Fitting a Helical Minibinder to an ATP Synthase Subunit

How does a small helical protein hold on to a surface made of strands, loops and helices, where oily side chains lie beside charged ones? Covering the oily groups is favorable, but any polar group covered along with them loses its water and needs a new partner. That was the problem posed by an ATP synthase F1 complex delta/epsilon subunit N-terminal domain-containing protein from Cryptophyceae.

The target sequence: MLRAARRLAVRVPRGFRPPSRGLADDAAAKGGPIPTKLTFNLLAPHKAIFNKAEVDQVIVPGADGMFGVLPGHVPTIAELRPGMVEVTVASGDVKKYFLSSGFAFVHANSTLDVCGVEIVQLDELDPSAVSSGKSEAENALSSATDEVEKAKAQIAVDVYTTLTEALASNK

The starting binder, 64 residues with two helices: GFTEKEKKKLRKKFLRMAKRTREVFEATSDFFFPKSSGVDLEKLLEDFLEVMFQPFLEVVEEQQ

Modelled complex:
């Protein structure tokens, strides 16, 4: 039975579905004008951080490099690496979220879904806790005795290093 | 639609993404979901993978 983890709802609604005929609705994209806004969903298992929000652009931490999504972006499925999701809601209104892993699904109709299991705002993080976590992960890496432990510790070091860098560069 | 070749590539991509998500989650979940939270981490991950990826898998596997 779930204990008081109310902030982290157990399930994402089951109505979240991509189109059954593919990554995007090709008929809706054909010959129509490109919208001026991107329709954006940012989803964690327990909450919708953005739900059909109209935004100017989103920059995501793709596994192959950071890339930006604007209205009219080509249909894409992208694996995400630990890094920042940057949402420009409007000129001068930029919000930043750390995502440890997940995926982005760009639809032909200028809709973007970004889904991840661990998504936090930088303002929600305690820099001391991030620094301590990094030190603990580094110690675990140096103490690891088998390859599974070593690989796990290395992933943790990489995530905490990315968090540390994001906190240091957040202006 | 997708061709059978495109569906196979997409399936491989989803499986790689699921494996990587599991690896990162297992390495970091104690920080993001402290044990005091009472969250069943294995169930959370399985629900995430099944609920969040299931629609994509259905598109890829509609002919299987």
């Amino acid at each position: 039975m779930l204990r008081a983890a109310r902030r982290l709802a157990v399930r994402v609604p089951r109505g979240f579905r991509p189109p059954s005929r593919g990554l995007a609705d090709d008929a809706a994209a054909k010959g129509g004008p490109i919208p001026t806004k991107l329709t954006f969903n940012l989803l964690a298992p327990h909450k919708a951080i953005f739900n059909k929000a109209e935004v100017d652009q989103v920059i995501v931490p793709g596994a192959d490099g950071m890339f930006g999504v604007l209205p009219g972006h080509v249909p894409t499925i992208a694996e995400l690496r630990p890094g920042m999701v940057e949402v420009t809601v409007a000129s001068g209104d930029v919000k930043k979220y750390f995502l440890s892993s997940g995926f982005a699904f760009v639809h032909a109709n200028s809709t973007l879904d970004v889904c991840g299991v661990e998504i936090v705002q930088l303002d929600e993080l305690d820099p001391s806790a991030v620094s301590s976590g990094k030190s603990e992960a580094e110690n675990a890496l140096s103490s690891a005795t088998d390859e599974v432990e070593k690989a796990k510790a290395q992933i943790a070091v990489d995530v905490y290093t990315t968090l540390t860098e994001a906190l240091a560069s957040n202006k | 639609g997708f061709t059978e070749k495109e569906k196979k590539k997409l399936r491989k991509k989803f499986l790689r993404m699921a494996k990587r998500t599991r690896e990162v989650f297992e390495a970091t979940s104690d920080f993001f979901f402290p044990k005091s939270s009472g969250v069943d981490l294995e169930k959370l991950l399985e629900d995430f993978l099944e609920v969040m990826f299931q629609p994509f898998l259905e598109v890829v596997e509609e002919q299987q």

All structures and binding effects here came from calculation, with nothing measured. Each variant carried one mutation in the binder and was compared with the incumbent, the best design up to that point.

We began with P55K, in the binder's second helix, where proline rested against target Pro18. The variant was predicted to bind far more tightly and became the incumbent. The binder shifted, and its lysine lay along target Phe105 and Cys115 and formed a salt bridge with Asp113. Lysine's hydrocarbon stem and charged tip probably suited this mixed patch, though removing a proline from a helix may also have helped.

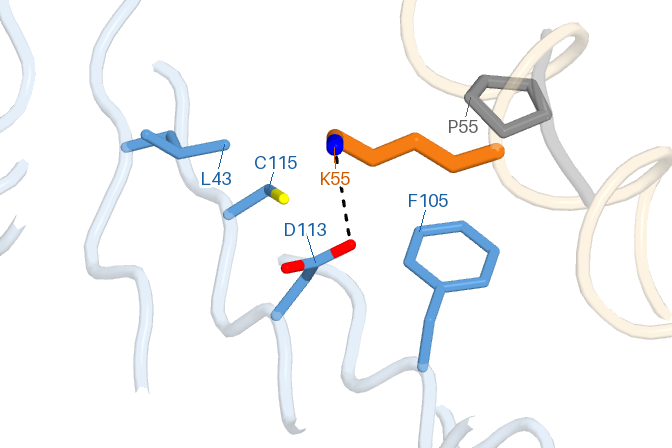
P55K with the old binder laid onto the new pose, showing the old side chain in gray, the new in orange, and target Leu43, Phe105, Asp113 and Cys115 in blue. Only one of the repeated predictions is pictured each time, with dashes for its possible hydrogen bonds; the text follows the consensus of the predictions, so the two can differ.

L44S replaced a second-helix leucine that touched target Pro45. It ranked higher, and the incumbent now carried P55K+L44S. Serine made a hydrogen bond to target His46, while binder Thr21 gained one to target Ser101 and binder Lys13 lost one to the backbone of target Ile77. A small polar group may have matched this loop better and let the helices settle differently.

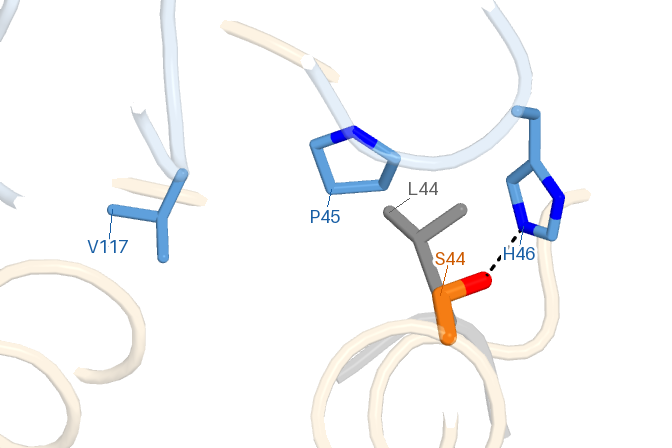
L44S beside target Pro45, His46 and Val117.

E26R reversed the charge of a first-helix glutamate that only grazed target Lys152. The ranking hardly moved, and the incumbent stayed. Arginine was just as marginal a neighbor, presumably too far out in the solvent for its charge to matter.

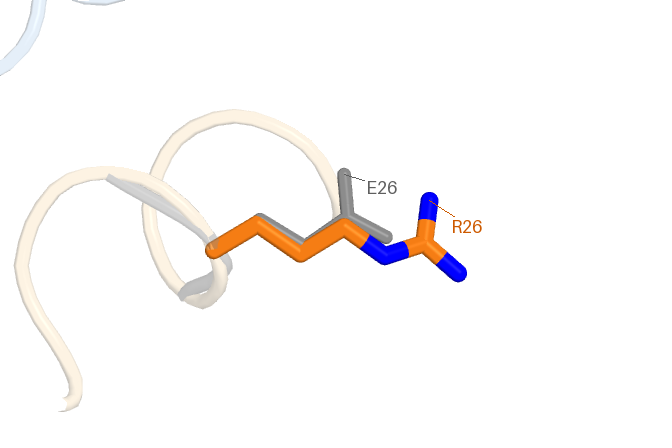
E26R, with no target residue near enough to draw.

E23D shortened a first-helix glutamate lying against target Ile155. The two designs came out about level, so glutamate was kept. Aspartate scarcely reached Ile155, and binder Arg20 lost touch with it too, suggesting that neither contact was worth much.

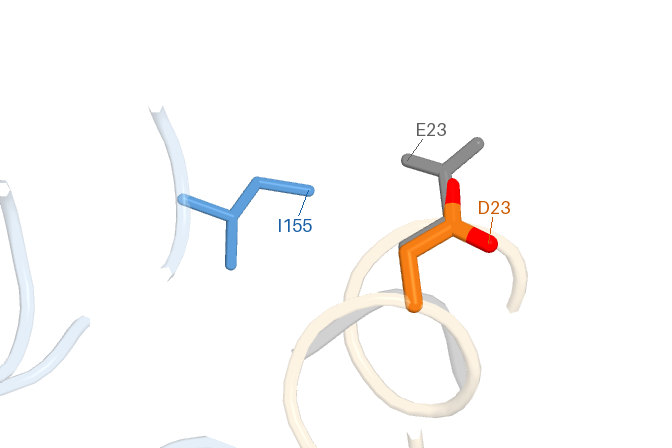
E23D next to target Ile155.

In the second helix, L45D changed a leucine that just brushed target Val117. The result was a large predicted loss. Aspartate found no stable partner, and binder Ala18 and Thr21 lost their packing against target Phe103 and Ser101, respectively. The leucine's faint target contact could not explain this. It may have supported the binder's own fold, where a charge would be costly to bury.

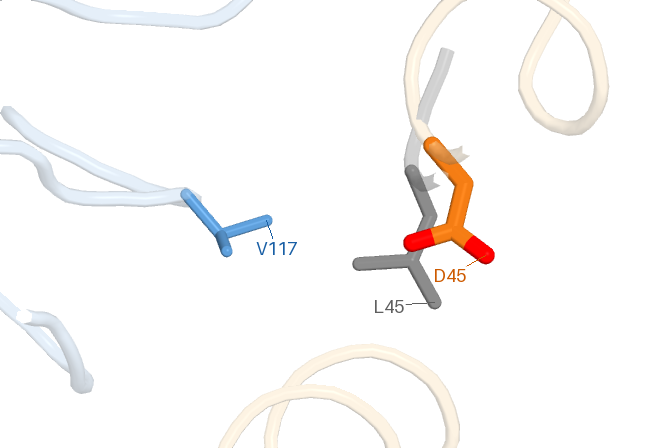
L45D near target Val117.

E62Y altered a glutamate near the end of the second helix, which touched target Pro75, His107 and Ala108 and hydrogen-bonded to the Ala108 backbone. This variant underperformed in silico. Tyrosine retained only a contact with Ala108, without the hydrogen bond, and binder Val59 came away from target Pro75 and Thr76. The ring apparently could not replace a well-placed carboxylate.

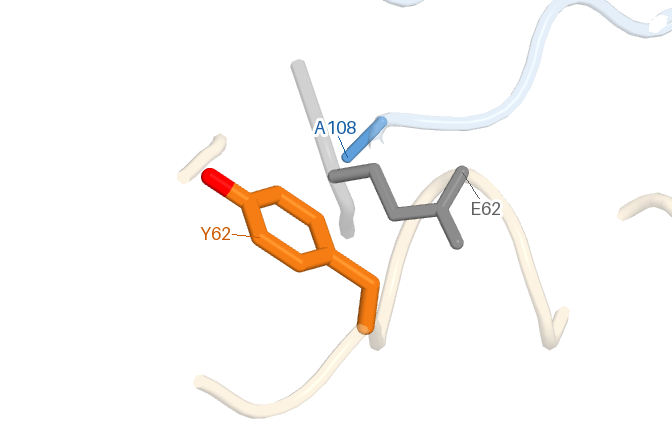
E62Y by target Ala108, with the old binder overlaid on the new pose.

E62D took one methylene out of that same glutamate, the partner of the target's Ala108 backbone. It ranked far lower than the incumbent. Aspartate made only glancing contact with Ala108, and several first-helix contacts rearranged. Since the charge was unchanged, the position seemed to depend on reach.

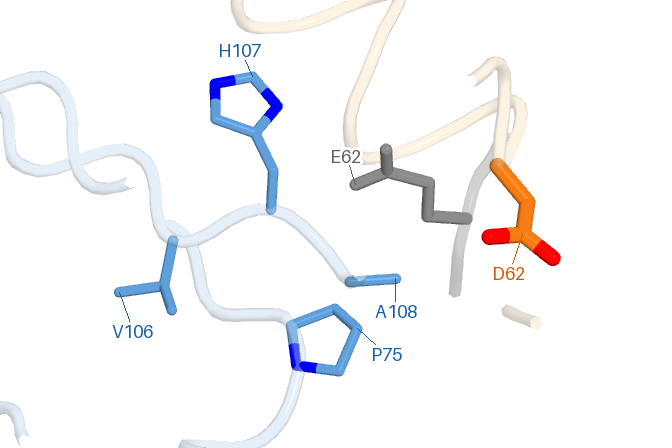
E62D among target Pro75, Val106, His107 and Ala108.

K55S exchanged the lysine that spanned target Phe105, Asp113 and Cys115. Binding was predicted to be weaker. In a shifted pose, serine touched Phe105 and hydrogen-bonded to Asp113, but the salt bridge and the Cys115 contact were gone. Both designs lacked proline here, so lysine's length and charge probably contributed something of their own.

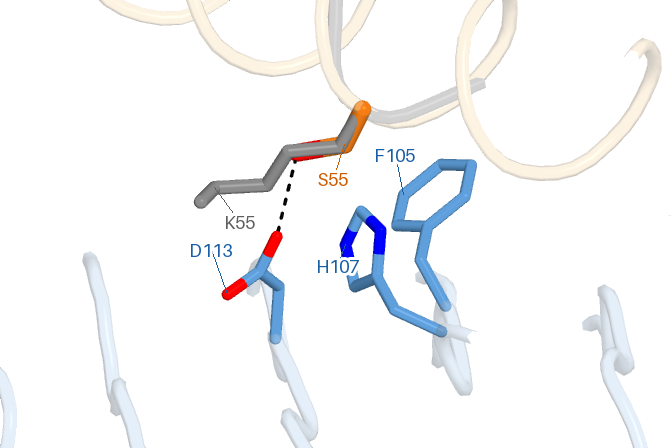
K55S with target Phe105, His107 and Asp113, the old binder superposed on the new pose.

F31L changed a first-helix phenylalanine nestled among target Leu125, Ala129, Val130 and Tyr160. By the score, the variant was far inferior. Leucine kept only Tyr160 of those four, and the binder moved. Being hydrophobic was evidently not enough, and the broad ring was probably needed to span the pocket.

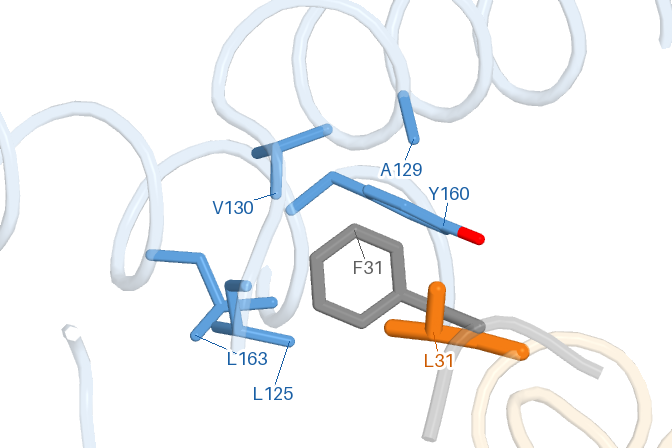
F31L amid target Leu125, Ala129, Val130, Tyr160 and Leu163.

E58R put a positive charge where a second-helix glutamate leaned on target His107. There was no clear predicted change, and the mutation was not adopted. Arginine preserved the contact and added hydrogen bonds to target His107 and Asn109. Such bonds may have done little more than replace those already made with water.

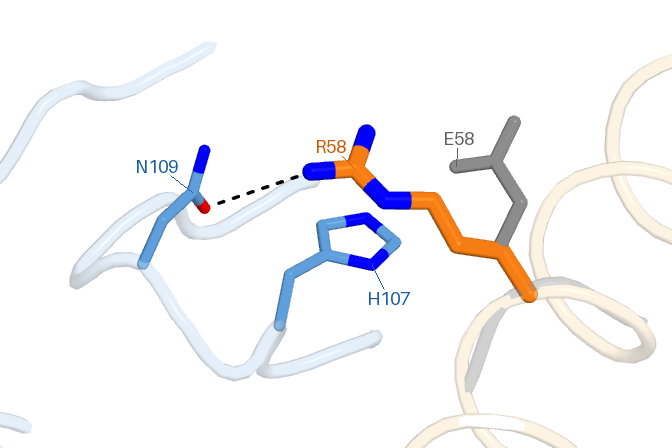
E58R alongside target His107 and Asn109.

V24Y replaced a first-helix valine seated against target Ser100, Ser101 and Ile155. It was predicted to bind much more weakly. Tyrosine gave up Ser100 and extended to target Pro82 and Val159, while binder Arg20 and Glu23 parted from target Ile155. The ring likely propped the helix away from a surface that valine fitted closely.

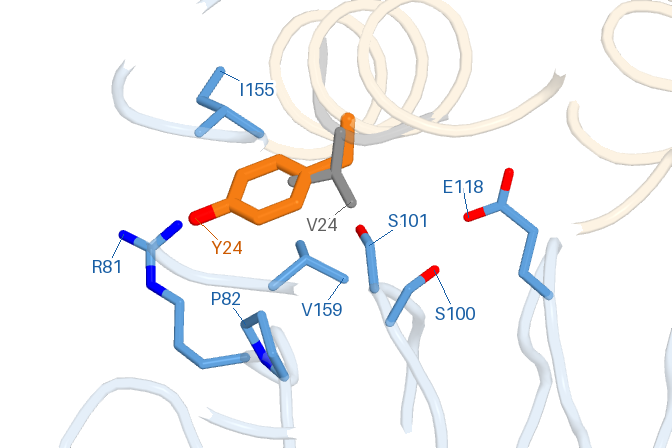
V24Y with surrounding target residues, including Pro82, Ser100, Ser101, Ile155 and Val159.

One turn along, A27E changed an alanine that also touched target Ile155. The variant roughly tied with the incumbent, which remained in place. Glutamate kept Ile155 and reached target Lys152, though without a salt bridge. Contacts gained by binder Phe32 may have offset those lost by binder Arg20 and Thr28.

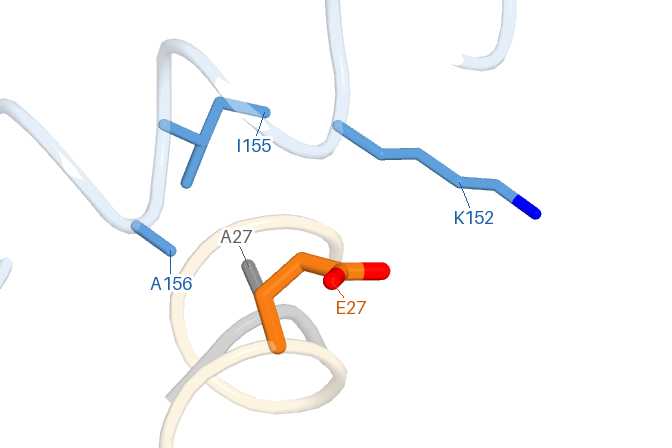
A27E facing target Lys152, Ile155 and Ala156.

F32Y added a hydroxyl to the first-helix phenylalanine that lay against target Glu118 and Val120. A large predicted loss followed. Tyrosine held Glu118 but lost Val120, and packing fell away at binder Ala18, Thr21 and Glu23. Perhaps the hydroxyl found neither room nor a partner in this largely nonpolar corner.

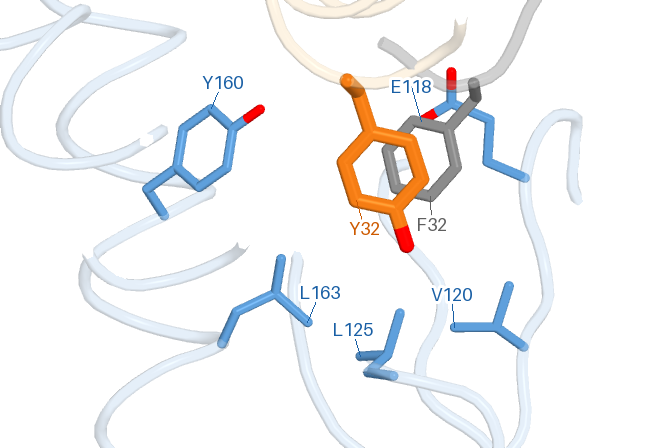
F32Y with target Glu118, Val120, Leu125, Tyr160 and Leu163, the old binder laid over the new pose.

F33Y made the same substitution in the binder's connecting loop, where phenylalanine only skimmed target Val117 and Glu118. It underperformed by a wide margin in silico. Tyrosine actually gained a hydrogen bond to the Val117 backbone and firmer contact with Glu118, yet binder Ala18, Thr21 and Glu23 again lost packing. The local gain may have come at the expense of the first helix's seating.

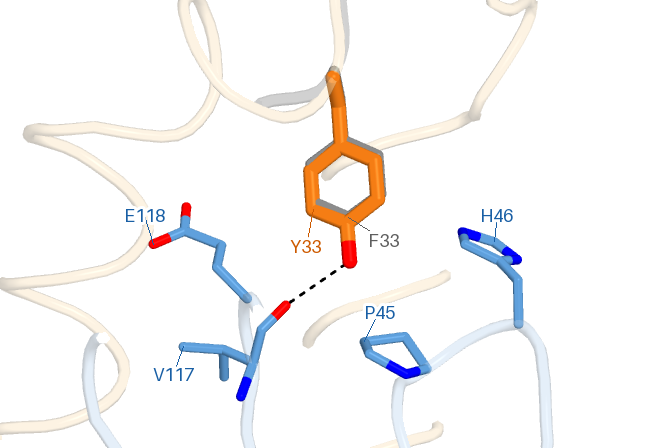
F33Y near target Pro45, His46, Val117 and Glu118.

A18V enlarged a first-helix alanine that sat against target Phe103. This design ranked far lower. Although bigger, valine hardly met the ring, and binder Thr21 lost its hydrogen bond to target Ser101. A branched side chain, also less comfortable in a helix, probably prevented the close approach that alanine allowed.

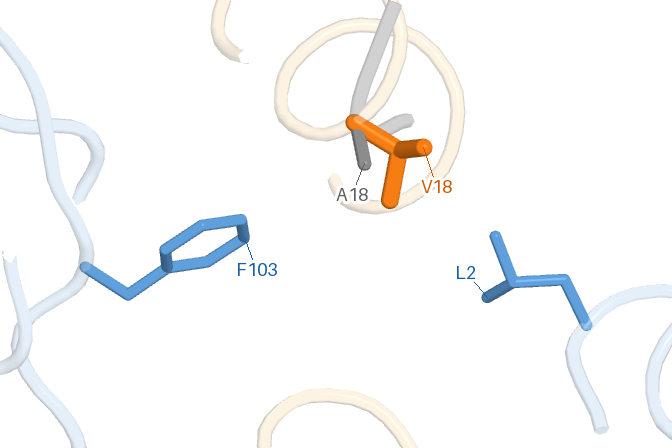
A18V with target Leu2 and Phe103.

E26W placed tryptophan at the glutamate on the fringe of target Lys152. The score was essentially unchanged, as was the incumbent. Tryptophan engaged Lys152 no better and seemed to have no surface to cover. Elsewhere, binder Ala27 picked up target Ala156, while binder Phe25 and Ser29 let go of target Glu118.

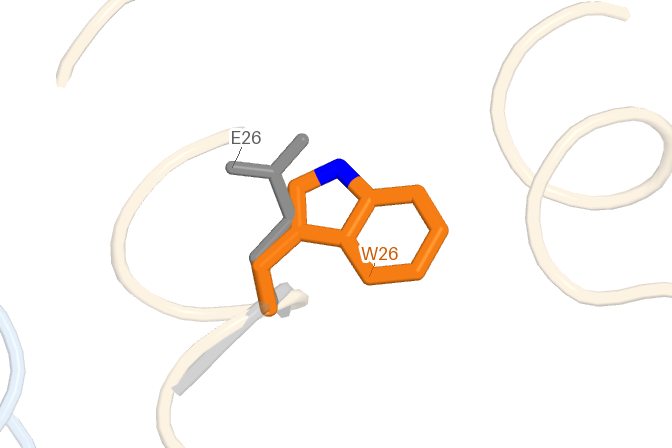
E26W, with no target residue within drawing distance.

V24W returned to the valine between target Ser100, Ser101 and Ile155. The variant was far inferior by the score. Tryptophan reached target Arg81 and Pro82 but left Ser100. Binder Arg20 and Glu23 lost target Ile155, and the backbone of binder Ser29 lost its hydrogen bond to target Glu118. As with tyrosine, excess bulk was the likely cause.

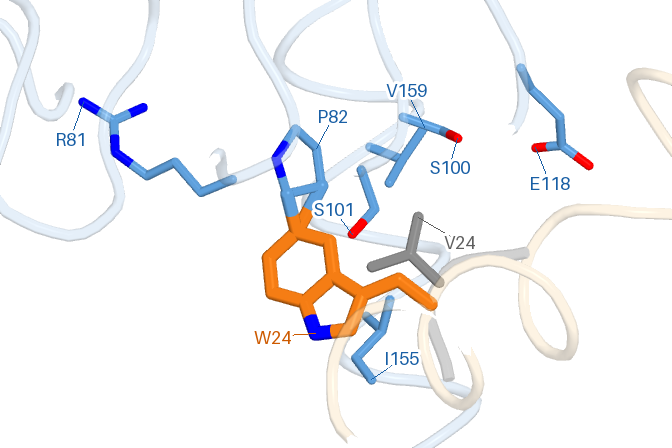
V24W with nearby target residues, including Arg81, Pro82, Ser100, Ser101 and Ile155.

E26L substituted leucine for the glutamate that grazed target Lys152. Predicted binding stayed about the same, and the mutation was not carried forward. Leucine remained equally peripheral. With acidic, basic, aromatic and aliphatic residues all ranking alike, this position appeared to lie outside the working interface.

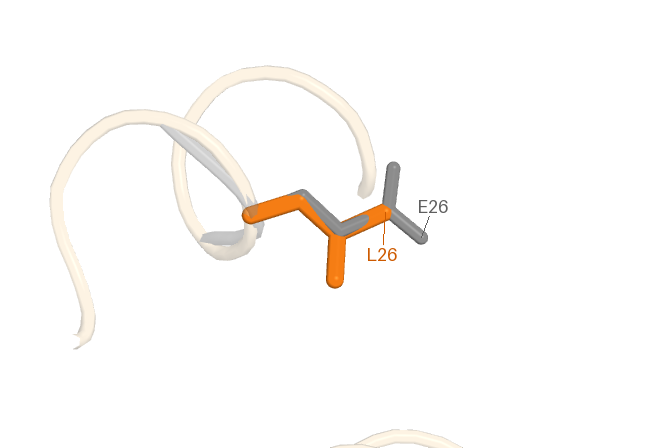
E26L, with no target residue close enough to appear.

R20K swapped one positive residue for another in the first helix, where arginine touched target Ile155. It ranked about even with the incumbent and did not replace it. Lysine made the same contact, suggesting that either flexible stem could serve.

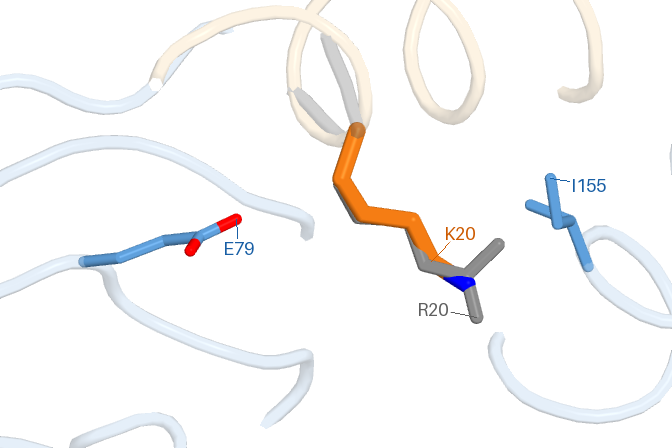
R20K with target Glu79 and Ile155.

The best design overall was P55K+L44S, which had a confidently modelled interface and was predicted to bind far more tightly than the start.

Its sequence: GFTEKEKKKLRKKFLRMAKRTREVFEATSDFFFPKSSGVDLEKSLEDFLEVMFQKFLEVVEEQQ

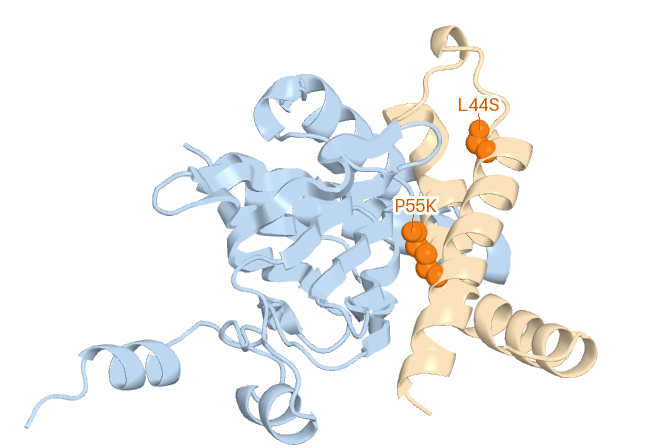
The whole final complex, with the target in pale blue, the binder in pale orange, and binder Ser44 and Lys55 as orange spheres.

So what did this target want? Along the binder's second helix, the predictions favored polar groups with the reach to meet particular partners: a long, positive Lys55 for target Asp113 and its nonpolar neighbors, a small Ser44 for target His46, and a full-length Glu62 for the backbone of target Ala108. Between them, binder Phe48, Met52, Phe56 and Val59 covered the target's strands, although no variant tested their importance.

Along the first helix, the predictions favored close fit: small Ala18 and compact Val24 where the binder ran near the target, and phenylalanines at 31 and 32 for the nonpolar region around target Val120, Leu125 and Tyr160. They disfavored added bulk at binder positions 18 and 24, leucine at 31, a ring hydroxyl at 32 or 33, and aspartate in place of Leu45 or Glu62. Positions 20, 23, 26, 27 and 58 accepted the mutations tried without clear benefit. On this evidence, an extra contact was not worth having if it disturbed how the helices sat on the target.